Minibinder mutations at the surface of Dictyostelium rpabc1

The surface covered by the binder spans helices, strands and loops, mixing hydrophobic side chains with polar and charged ones. It belongs to rpabc1, a subunit of DNA-directed RNA polymerases I, II and III in Dictyostelium discoideum.

Target sequence: MEDINRLLQIRKTVLQMLSDREYIITAYEQEYPRESFVSRENLTMYCVKKDDPTDSIYVFFPDTPKVGVTQIKKYVDIMKDRQANRAIIVVQQNITPFAKQALAEFSQEKKITLEQFNEAELLVNITHHQLVPKHILLTKEEKLELLTRYKMKESQLPRIQTNDPVARYYGLSRGHVVKIVRPSETAGRYITYRLCV

Starting binder, 88 residues: GPRRAAARLARRSRALARLLRRLLRGAARQNTPAVPMVKLLIGYALNQYDDGDFRDAVELAEIILRYMERALSPRERERIDREARKAQ

Predicted complex (target, then binder):
């Protein structure tokens, strides 16, 4: 028997994450009655970006503790059926190096983005912690304006790794720039920028 | 001087990064309620160190260690320390 409370907490974090990435979350999706639970696979979500209906995401919850190439291929086929360009796979156990390689190969071959999270990482929302400052993803235009204003090359920016937990929360790719807003004792706040690498 | 201060900062950051890596290994299989956030915060701080942002890395590491004292039970902390020693 699955621990329903744990899964509902994970689902809650996923909904927060999708909302923070600017996907549309309906009231129906936000209200998930405990009695509706059938299986992990039935938690599958599909969402479309607020301002771009061609940008959509799946969230899959495999029933199997270990996710292999066969299961990843199944999810890729589902994505193609609906022309989704991104998916998050919420795994019960860390995936093997072989499965991780398969994710990368499918991503490159099919020109899609496959993310994975261990479900334990989603028991809490890292961005709600007081030690984590606000991160704001810049648009392409905002990034260009920043670099032009300061007469910088992007290589001169401080960096944030793609494996950084906050970078993963927002689904950042190499080349994205985040604005980081920190409280300051003297100025009220101070702002830094980081290039995702 | 500024060179001496930078060198001290880098050494401090490296020592804290080594400590955080040990704690992360010790916490790797633990998922009691407070531990997932601790593991995520450690990962965040280690990435600052790996990118060479030693001031930020030191600040985060010190705050995370204090957070661990407040957020984890003594039993959780002892288990993390024990598992970190075994993983050596």
């Amino acid at each position: 028997m699955e621990d329903i409370n744990r899964l509902l907490q994970i689902r809650k974090t996923v909904l927060q994450m999708l909302s923070d990435r600017e996907y549309i979350i309906t009231a129906y999706e936000q209200e998930y009655p405990r009695e509706s639970f059938v299986s992990r696979e039935n938690l599958t979500m599909y969402c479309v970006k607020k301002d771009d209906p061609t940008d959509s995401i799946y969230v899959f919850f495999p029933d199997t503790p270990k996710v292999g190439v066969t299961q990843i291929k199944k999810y890729v086929d589902i994505m193609k059926d609906r022309q989704a360009n991104r998916a998050i796979i919420v795994v019960q156990q860390n995936i093997t190096p072989f499965a991780k390689q398969a994710l990368a190969e499918f991503s490159q071959e099919k020109k899609i983005t496959l993310e994975q999270f261990n479900e334990a990482e989603l028991l809490v929302n890292i961005t709600h912690h007081q030690l984590v400052p606000k991160h704001i993803l810049l648009t392409k235009e905002e990034k260009l304006e920043l670099l032009t204003r300061y007469k910088m090359k992007e290589s001169q920016l401080p960096r944030i790794q793609t494996n950084d937990p906050v970078a993963r929360y927002y689904g950042l790719s190499r080349g994205h720039v985040v604005k980081i807003v920190r409280p300051s004792e003297t100025a009220g706040r101070y702002i830094t920028y980081r290039l995702c690498v | 001087g500024p060179r001496r201060a930078a060198a001290r900062l880098a050494r401090r950051s490296r020592a804290l990064a080594r400590l955080l890596r040990r704690l992360l290994r010790g916490a790797a299989r633990q998922n009691t309620p407070a531990v997932p956030m601790v593991k995520l915060l450690i990962g965040y701080a280690l990435n600052q160190y790996d990118d060479g942002d030693f001031r930020d890395a030191v600040e985060l590491a010190e705050i995370i260690l204090r957070y661990m004292e407040r957020a984890l039970s003594p039993r959780e902390r002892e288990r993390i320390d024990r598992e970190a020693r075994k993983a050596q």

Every structure and every effect on binding described here comes from computation, not experiment. Each trial mutates the template, meaning the best design so far, and is compared with it.

Trial 1. With M37L, would the binder hold the target more firmly?

Prediction: No, it fares just as poorly. Leucine keeps this site in the binder's second helix hydrophobic, but neither version has a reliable placement on the target, so contacts cannot be compared. The template stays.

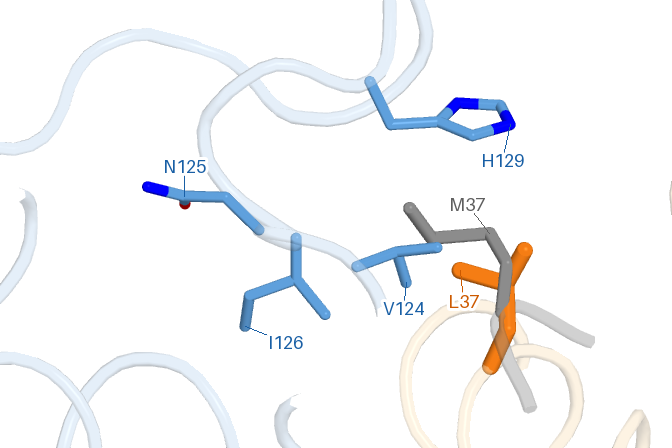
M37L, with the old side chain gray, the new one orange, and target Val124, Ile126 and His129 blue. In every panel, a dashed line is a polar contact in that particular model; the text follows the consensus of the predictions, so the two can differ.

Trial 2. Is Y44H worth pursuing for binding?

Prediction: Not for binding, which remains poor. A smaller, more polar ring in the second helix still leaves the binder without a dependable docking position. Binder Tyr44 stays.

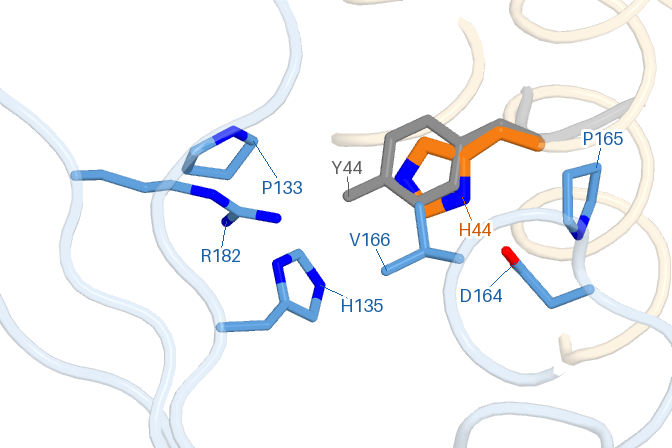
Y44H with target Pro133, His135 and Val166.

Trial 3. May I ask whether Q48E is bad news for binding?

Prediction: Neither good nor bad. Exchanging an amide for a negative charge on the same helix leaves the binder's placement unresolved, and the template is unchanged.

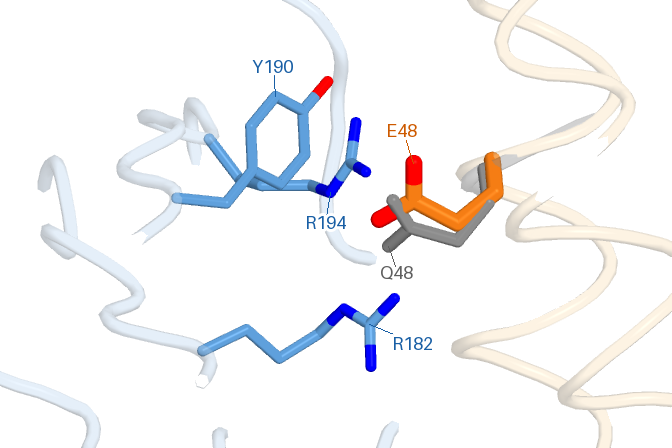
Q48E with target Arg182, Tyr190 and Arg194, the old binder overlaid on the new pose.

Trial 4. Does D51W weaken the interaction?

Prediction: No, it tightens. The binder now takes a defined position, with Trp51, on its second helix, against target Arg159, Ile160 and Arg194. A broad ring can cover isoleucine and the hydrocarbon stems of arginines, which probably suits this patch better than aspartate's short, charged side chain. D51W enters the template.

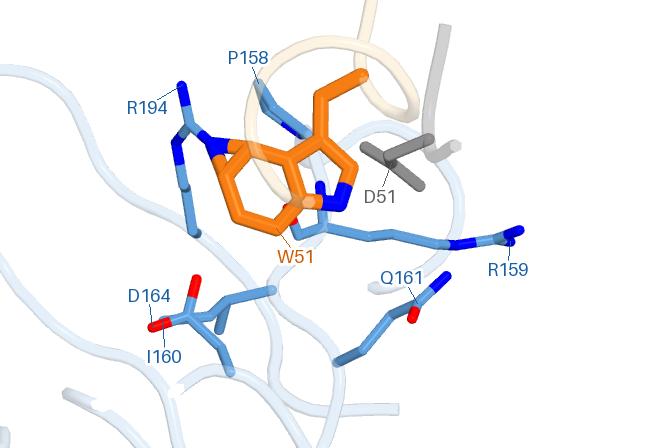
D51W with target Arg159, Ile160 and Arg194.

Trial 5. Do D53T and D56E together weaken or strengthen binding?

Prediction: They weaken it greatly. In the template, binder Asp53, in a loop, grazes target Arg194, while binder Asp56, in the third helix, has no lasting partner. The variant loses its defined placement. Removing a negative charge near arginine may matter, but neither mutation is tested alone. Both are dropped.

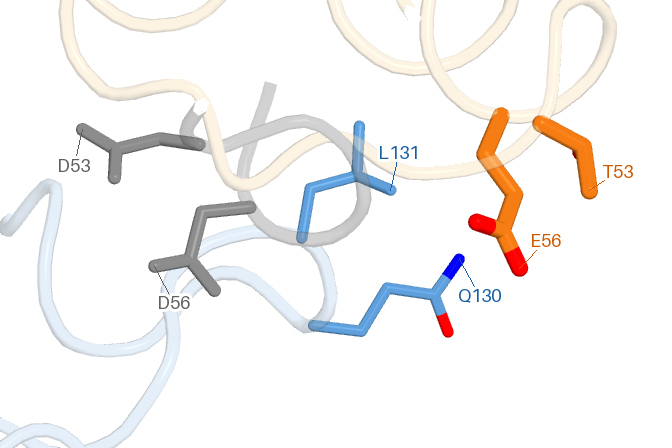
D53T and D56E with target Gln130 and Leu131, the old binder overlaid on the new pose.

Trial 6. What's the verdict on Q48Y?

Prediction: Unfavorable, with much weaker binding. Binder Gln48 hydrogen-bonds to target Arg194, and with tyrosine there no reliable complex emerges. The bulkier ring may fit badly in this template, which keeps its glutamine.

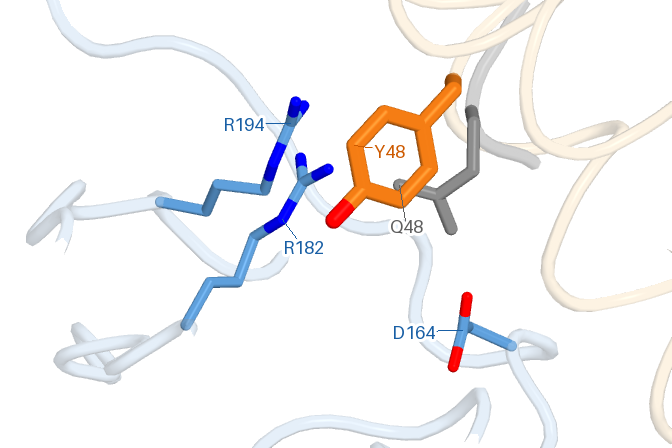
Q48Y with target Asp164, Arg182 and Arg194.

Trial 7. Would N47R give the binder a firmer hold?

Prediction: No, a far looser one. Binder Asn47, on the second helix, rests against target Asp164. Arginine offers a complementary charge, yet the docking becomes uncertain, perhaps because its long side chain lacks room. The template stays.

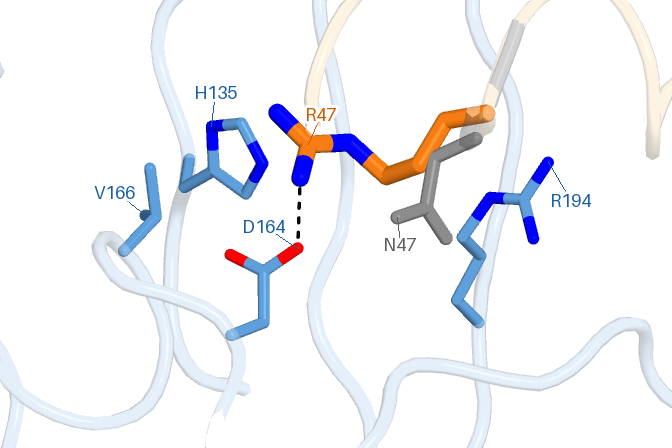
N47R with target His135, Asp164 and Arg194, the old binder overlaid on the new pose.

Trial 8. Is M37S worth pursuing?

Prediction: No, it binds far worse. Binder Met37 lies across target Val124, Ile126 and His129. Small, polar serine probably cannot cover this largely hydrophobic patch, and the binder no longer settles into a clear position. Methionine is retained.

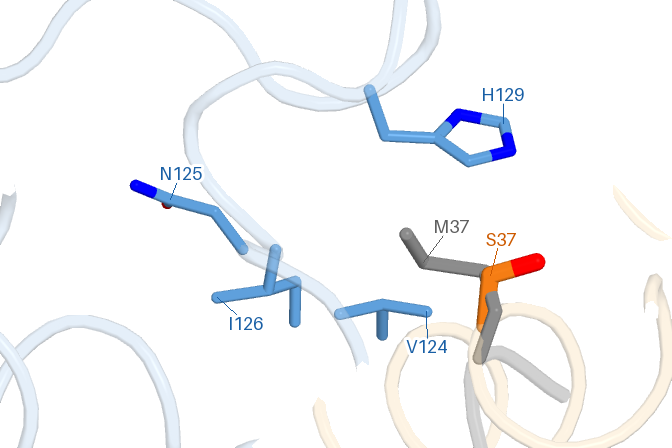
M37S with target Val124, Ile126 and His129.

Trial 9. May I ask whether P36V with Q48Y is bad news for binding?

Prediction: No, it is very good news, with a large gain. On the binder's second helix, Pro36 touches target Leu123, whereas its valine replacement meets target Ala120, Glu121 and Val124. Binder Tyr48 leans on target Arg194 in place of glutamine's hydrogen bond. Binder Leu41 also picks up target Ile126 and Leu131, and binder Ile64 reaches that same leucine.

Since Q48Y alone does badly on the same template, P36V makes the difference when tyrosine is present, although valine alone is untested. Replacing proline restores a backbone NH and may let the helix seat better. Both mutations enter the template.

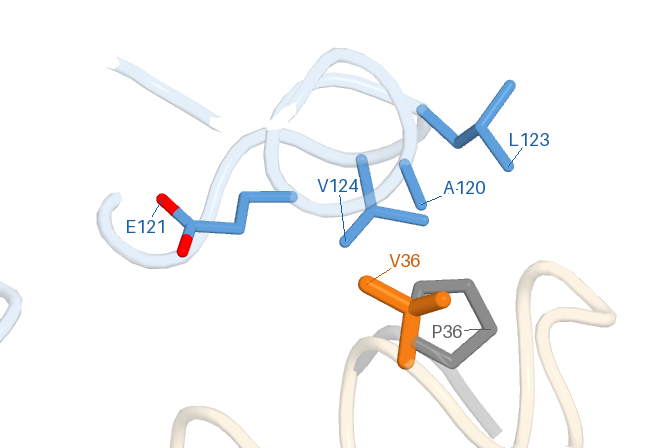
P36V with target Ala120, Glu121, Leu123 and Val124.

Trial 10. Does L41T weaken the interaction?

Prediction: No, it is essentially unaffected. Binder Leu41, in the second helix, contacts target Ile126, His129 and Leu131, and the shorter threonine loses the isoleucine. Elsewhere, binder Asn47 gains hydrogen bonds to target Asp164 and the Gln161 backbone, and binder Asp56 forms a salt bridge with target Arg182. These may offset the lost packing. The template keeps leucine.

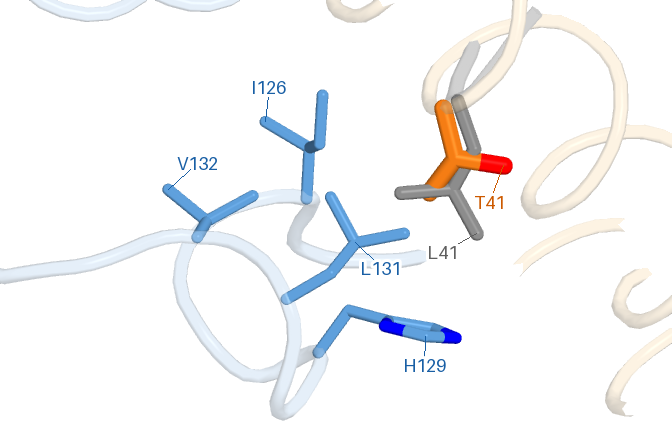
L41T with target Ile126, His129 and Leu131.

Trial 11. Does I63G weaken or strengthen binding?

Prediction: It strengthens it slightly. Binder Ile63, in the third helix, presses against target Leu131, which glycine only brushes. Binder Tyr44 gains target Pro133, while binder Val36 and Ile64 lose target Val124 and Leu131, respectively. Less bulk may let the helices shift, but the contacts do not clearly explain the gain. I63G enters the template.

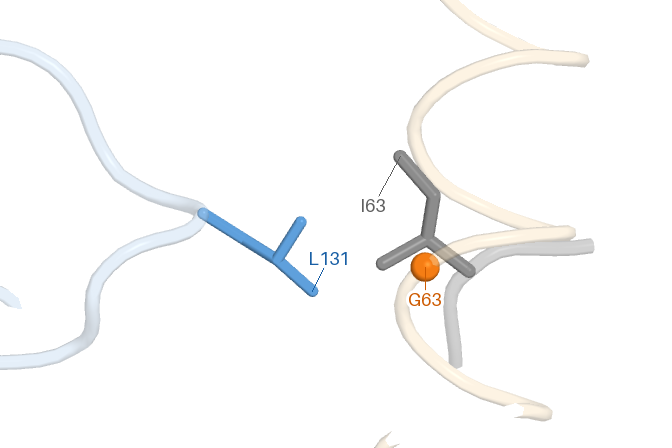
I63G with target Leu131.

Trial 12. What's the verdict on D50E?

Prediction: Neutral, with binding about the same. Either acid at this position in the binder's second helix only skims target Gln161, so the extra length seems to offer little. Binder Tyr44 adds a contact with target Pro165 without evident benefit. The template stays.

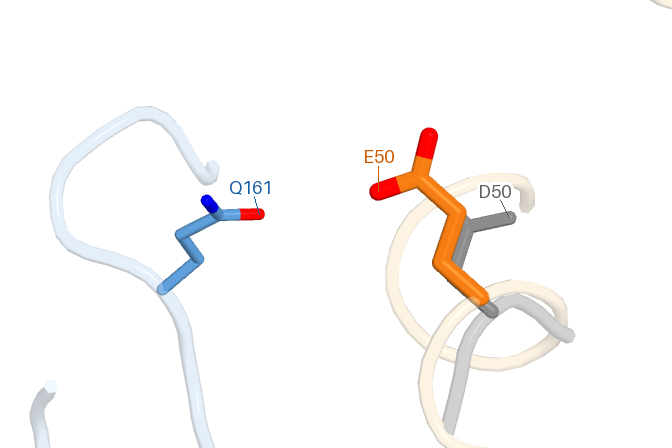
D50E with target Gln161.

Trial 13. With V36K and Y44I, would the binder hold on more firmly?

Prediction: No, much less firmly. Binder Lys36 keeps valine's contacts with target Ala120 and Glu121 and adds Val124. Binder Tyr44 spans target Val132, Pro133, His135 and Val166, whereas isoleucine meets target Ile126, Pro165 and Val166. Binder Asn31 loses target Ala120, although binder Leu40 gains target Pro165 and binder Asp56 forms a salt bridge with target Arg194.

Losing the broad aromatic ring may be costly, as may placing a charge against nonpolar surface, but the two cannot be separated here. Neither mutation is kept.

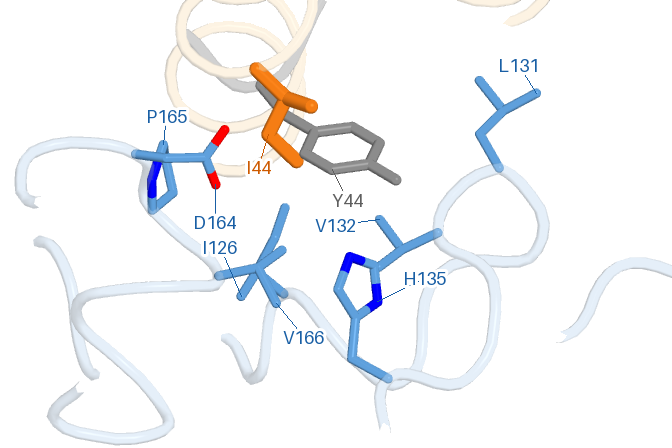
Y44I with target Ile126, Val132, His135, Pro165 and Val166.

Trial 14. Is W51Y worth pursuing?

Prediction: Not for binding, which hardly changes. Binder Trp51 now touches target Arg159, Gln161 and Val197. Tyrosine gives up the valine, and binder Tyr44 loses target Pro133. A smaller aromatic ring apparently suffices, but the template keeps tryptophan.

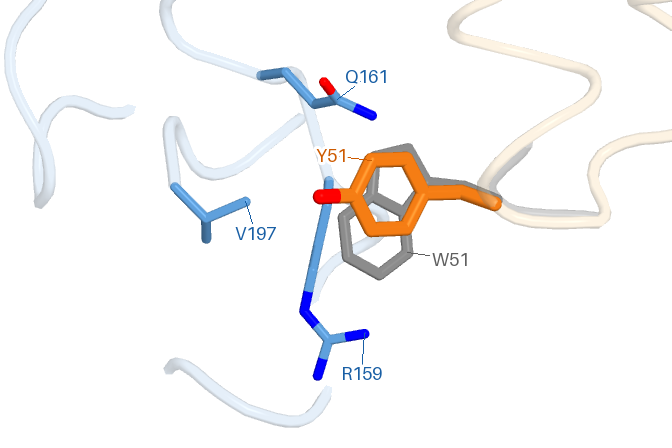
W51Y with target Arg159, Gln161 and Val197.

Trial 15. May I ask whether Y48E is bad news for binding?

Prediction: Probably, yes. Binder Tyr48 hydrogen-bonds to target Arg182 and lies against Arg194. Glutamate makes a salt bridge and a backbone hydrogen bond with target Arg194, hydrogen-bonds to target His135, and touches target Ile160 and Asp164. Binder Tyr49 gains a hydrogen bond to target Arg182.

However, binder Leu41, Tyr44 and Trp51 lose target Leu131, His135 and Arg159, respectively. That lost packing, with repulsion from nearby target Asp164, may outweigh the new polar bonds. Tyrosine stays.

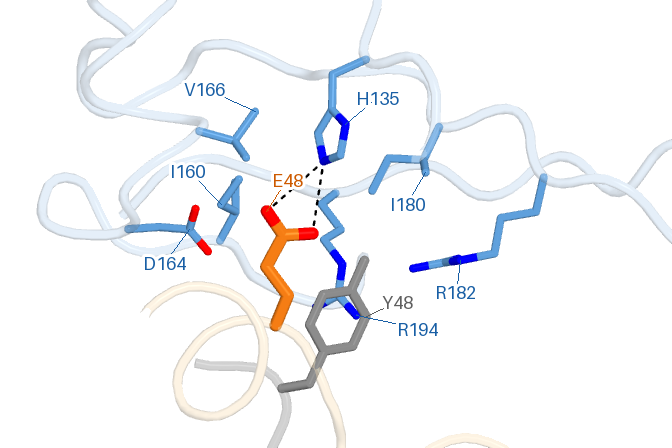
Y48E with target His135, Asp164, Arg182 and Arg194.

Trial 16. Does L40Y weaken the interaction?

Prediction: Yes, it does. Binder Leu40, in the second helix, sits on target Ile126. Tyrosine keeps that contact, adds target Glu121, Val124 and Pro165, and hydrogen-bonds to the Glu121 backbone. Binder Val36 gains target Val124, binder Tyr48 gains packing with target Arg182, and binder Tyr44 trades target Val132 for Pro165.

These mostly added contacts do not explain the decline, though the larger ring may strain the fit. Leucine stays.

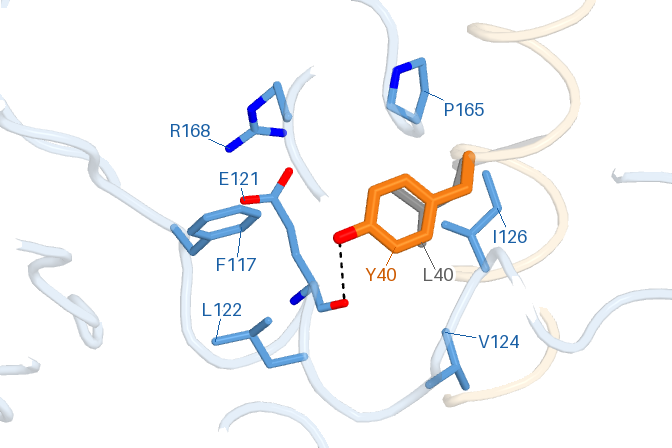
L40Y with target Glu121, Val124, Ile126 and Pro165.

Trial 17. Do D56Y and Y67T together weaken or strengthen binding?

Prediction: Neither, as binding holds about steady. On the binder's third helix, Tyr56 replaces aspartate's salt bridge to target Arg182 with packing. Binder Tyr67 rests on target His129, while threonine only grazes it and target Leu131. Binder Tyr44 again trades target Val132 for Pro165. Both sites may be tolerant, or their effects may cancel. The template stays.

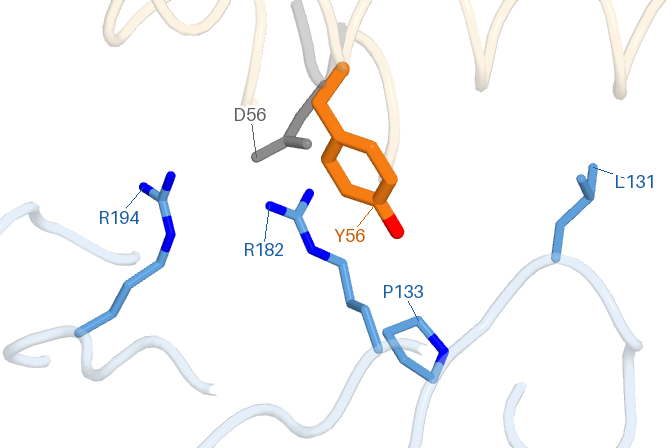
D56Y with target Leu131, Pro133, Arg182 and Arg194.

The best design overall carries P36V, Q48Y, D51W and I63G. Its interface is modelled with confidence, and it is predicted to bind far better than the start.

Final sequence: GPRRAAARLARRSRALARLLRRLLRGAARQNTPAVVMVKLLIGYALNYYDWGDFRDAVELAEGILRYMERALSPRERERIDREARKAQ

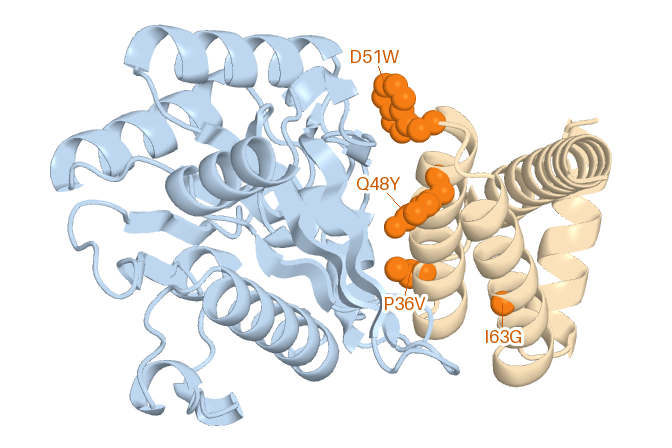
The final complex, with the target pale blue, the binder pale orange, and side chains that differ from the start as orange spheres.

For this target, the predictions favor a binder whose second helix carries most of the interface. Toward one end, they favor hydrophobic side chains of moderate size: binder Val36 beside target Ala120 and Glu121, and binder Met37, Leu40 and Leu41 over the patch formed by target Val124, Ile126, His129 and Leu131. Threonine is tolerated at binder position 41.

Farther along, they favor aromatic rings: binder Tyr44 among target Val132, Pro133, His135 and Val166, binder Tyr48 at target Arg182 and Arg194, and tryptophan or tyrosine at binder position 51 against target Arg159 and Gln161. Compact binder Asn47 fits beside target Asp164, and glycine is slightly preferred to isoleucine at binder position 63. Binder Asp53 and Asp56 form modelled salt bridges with target Arg194 and Arg182, respectively, though neither is tested alone.

The predictions argue against binder Ser37, Tyr40 and Arg47, against Tyr48 while Pro36 remains, probably against Glu48, and against the pairs D53T with D56E and V36K with Y44I. On this surface, they appear to favor side chains that fit together with their neighbors over those that merely add contacts or an opposite charge.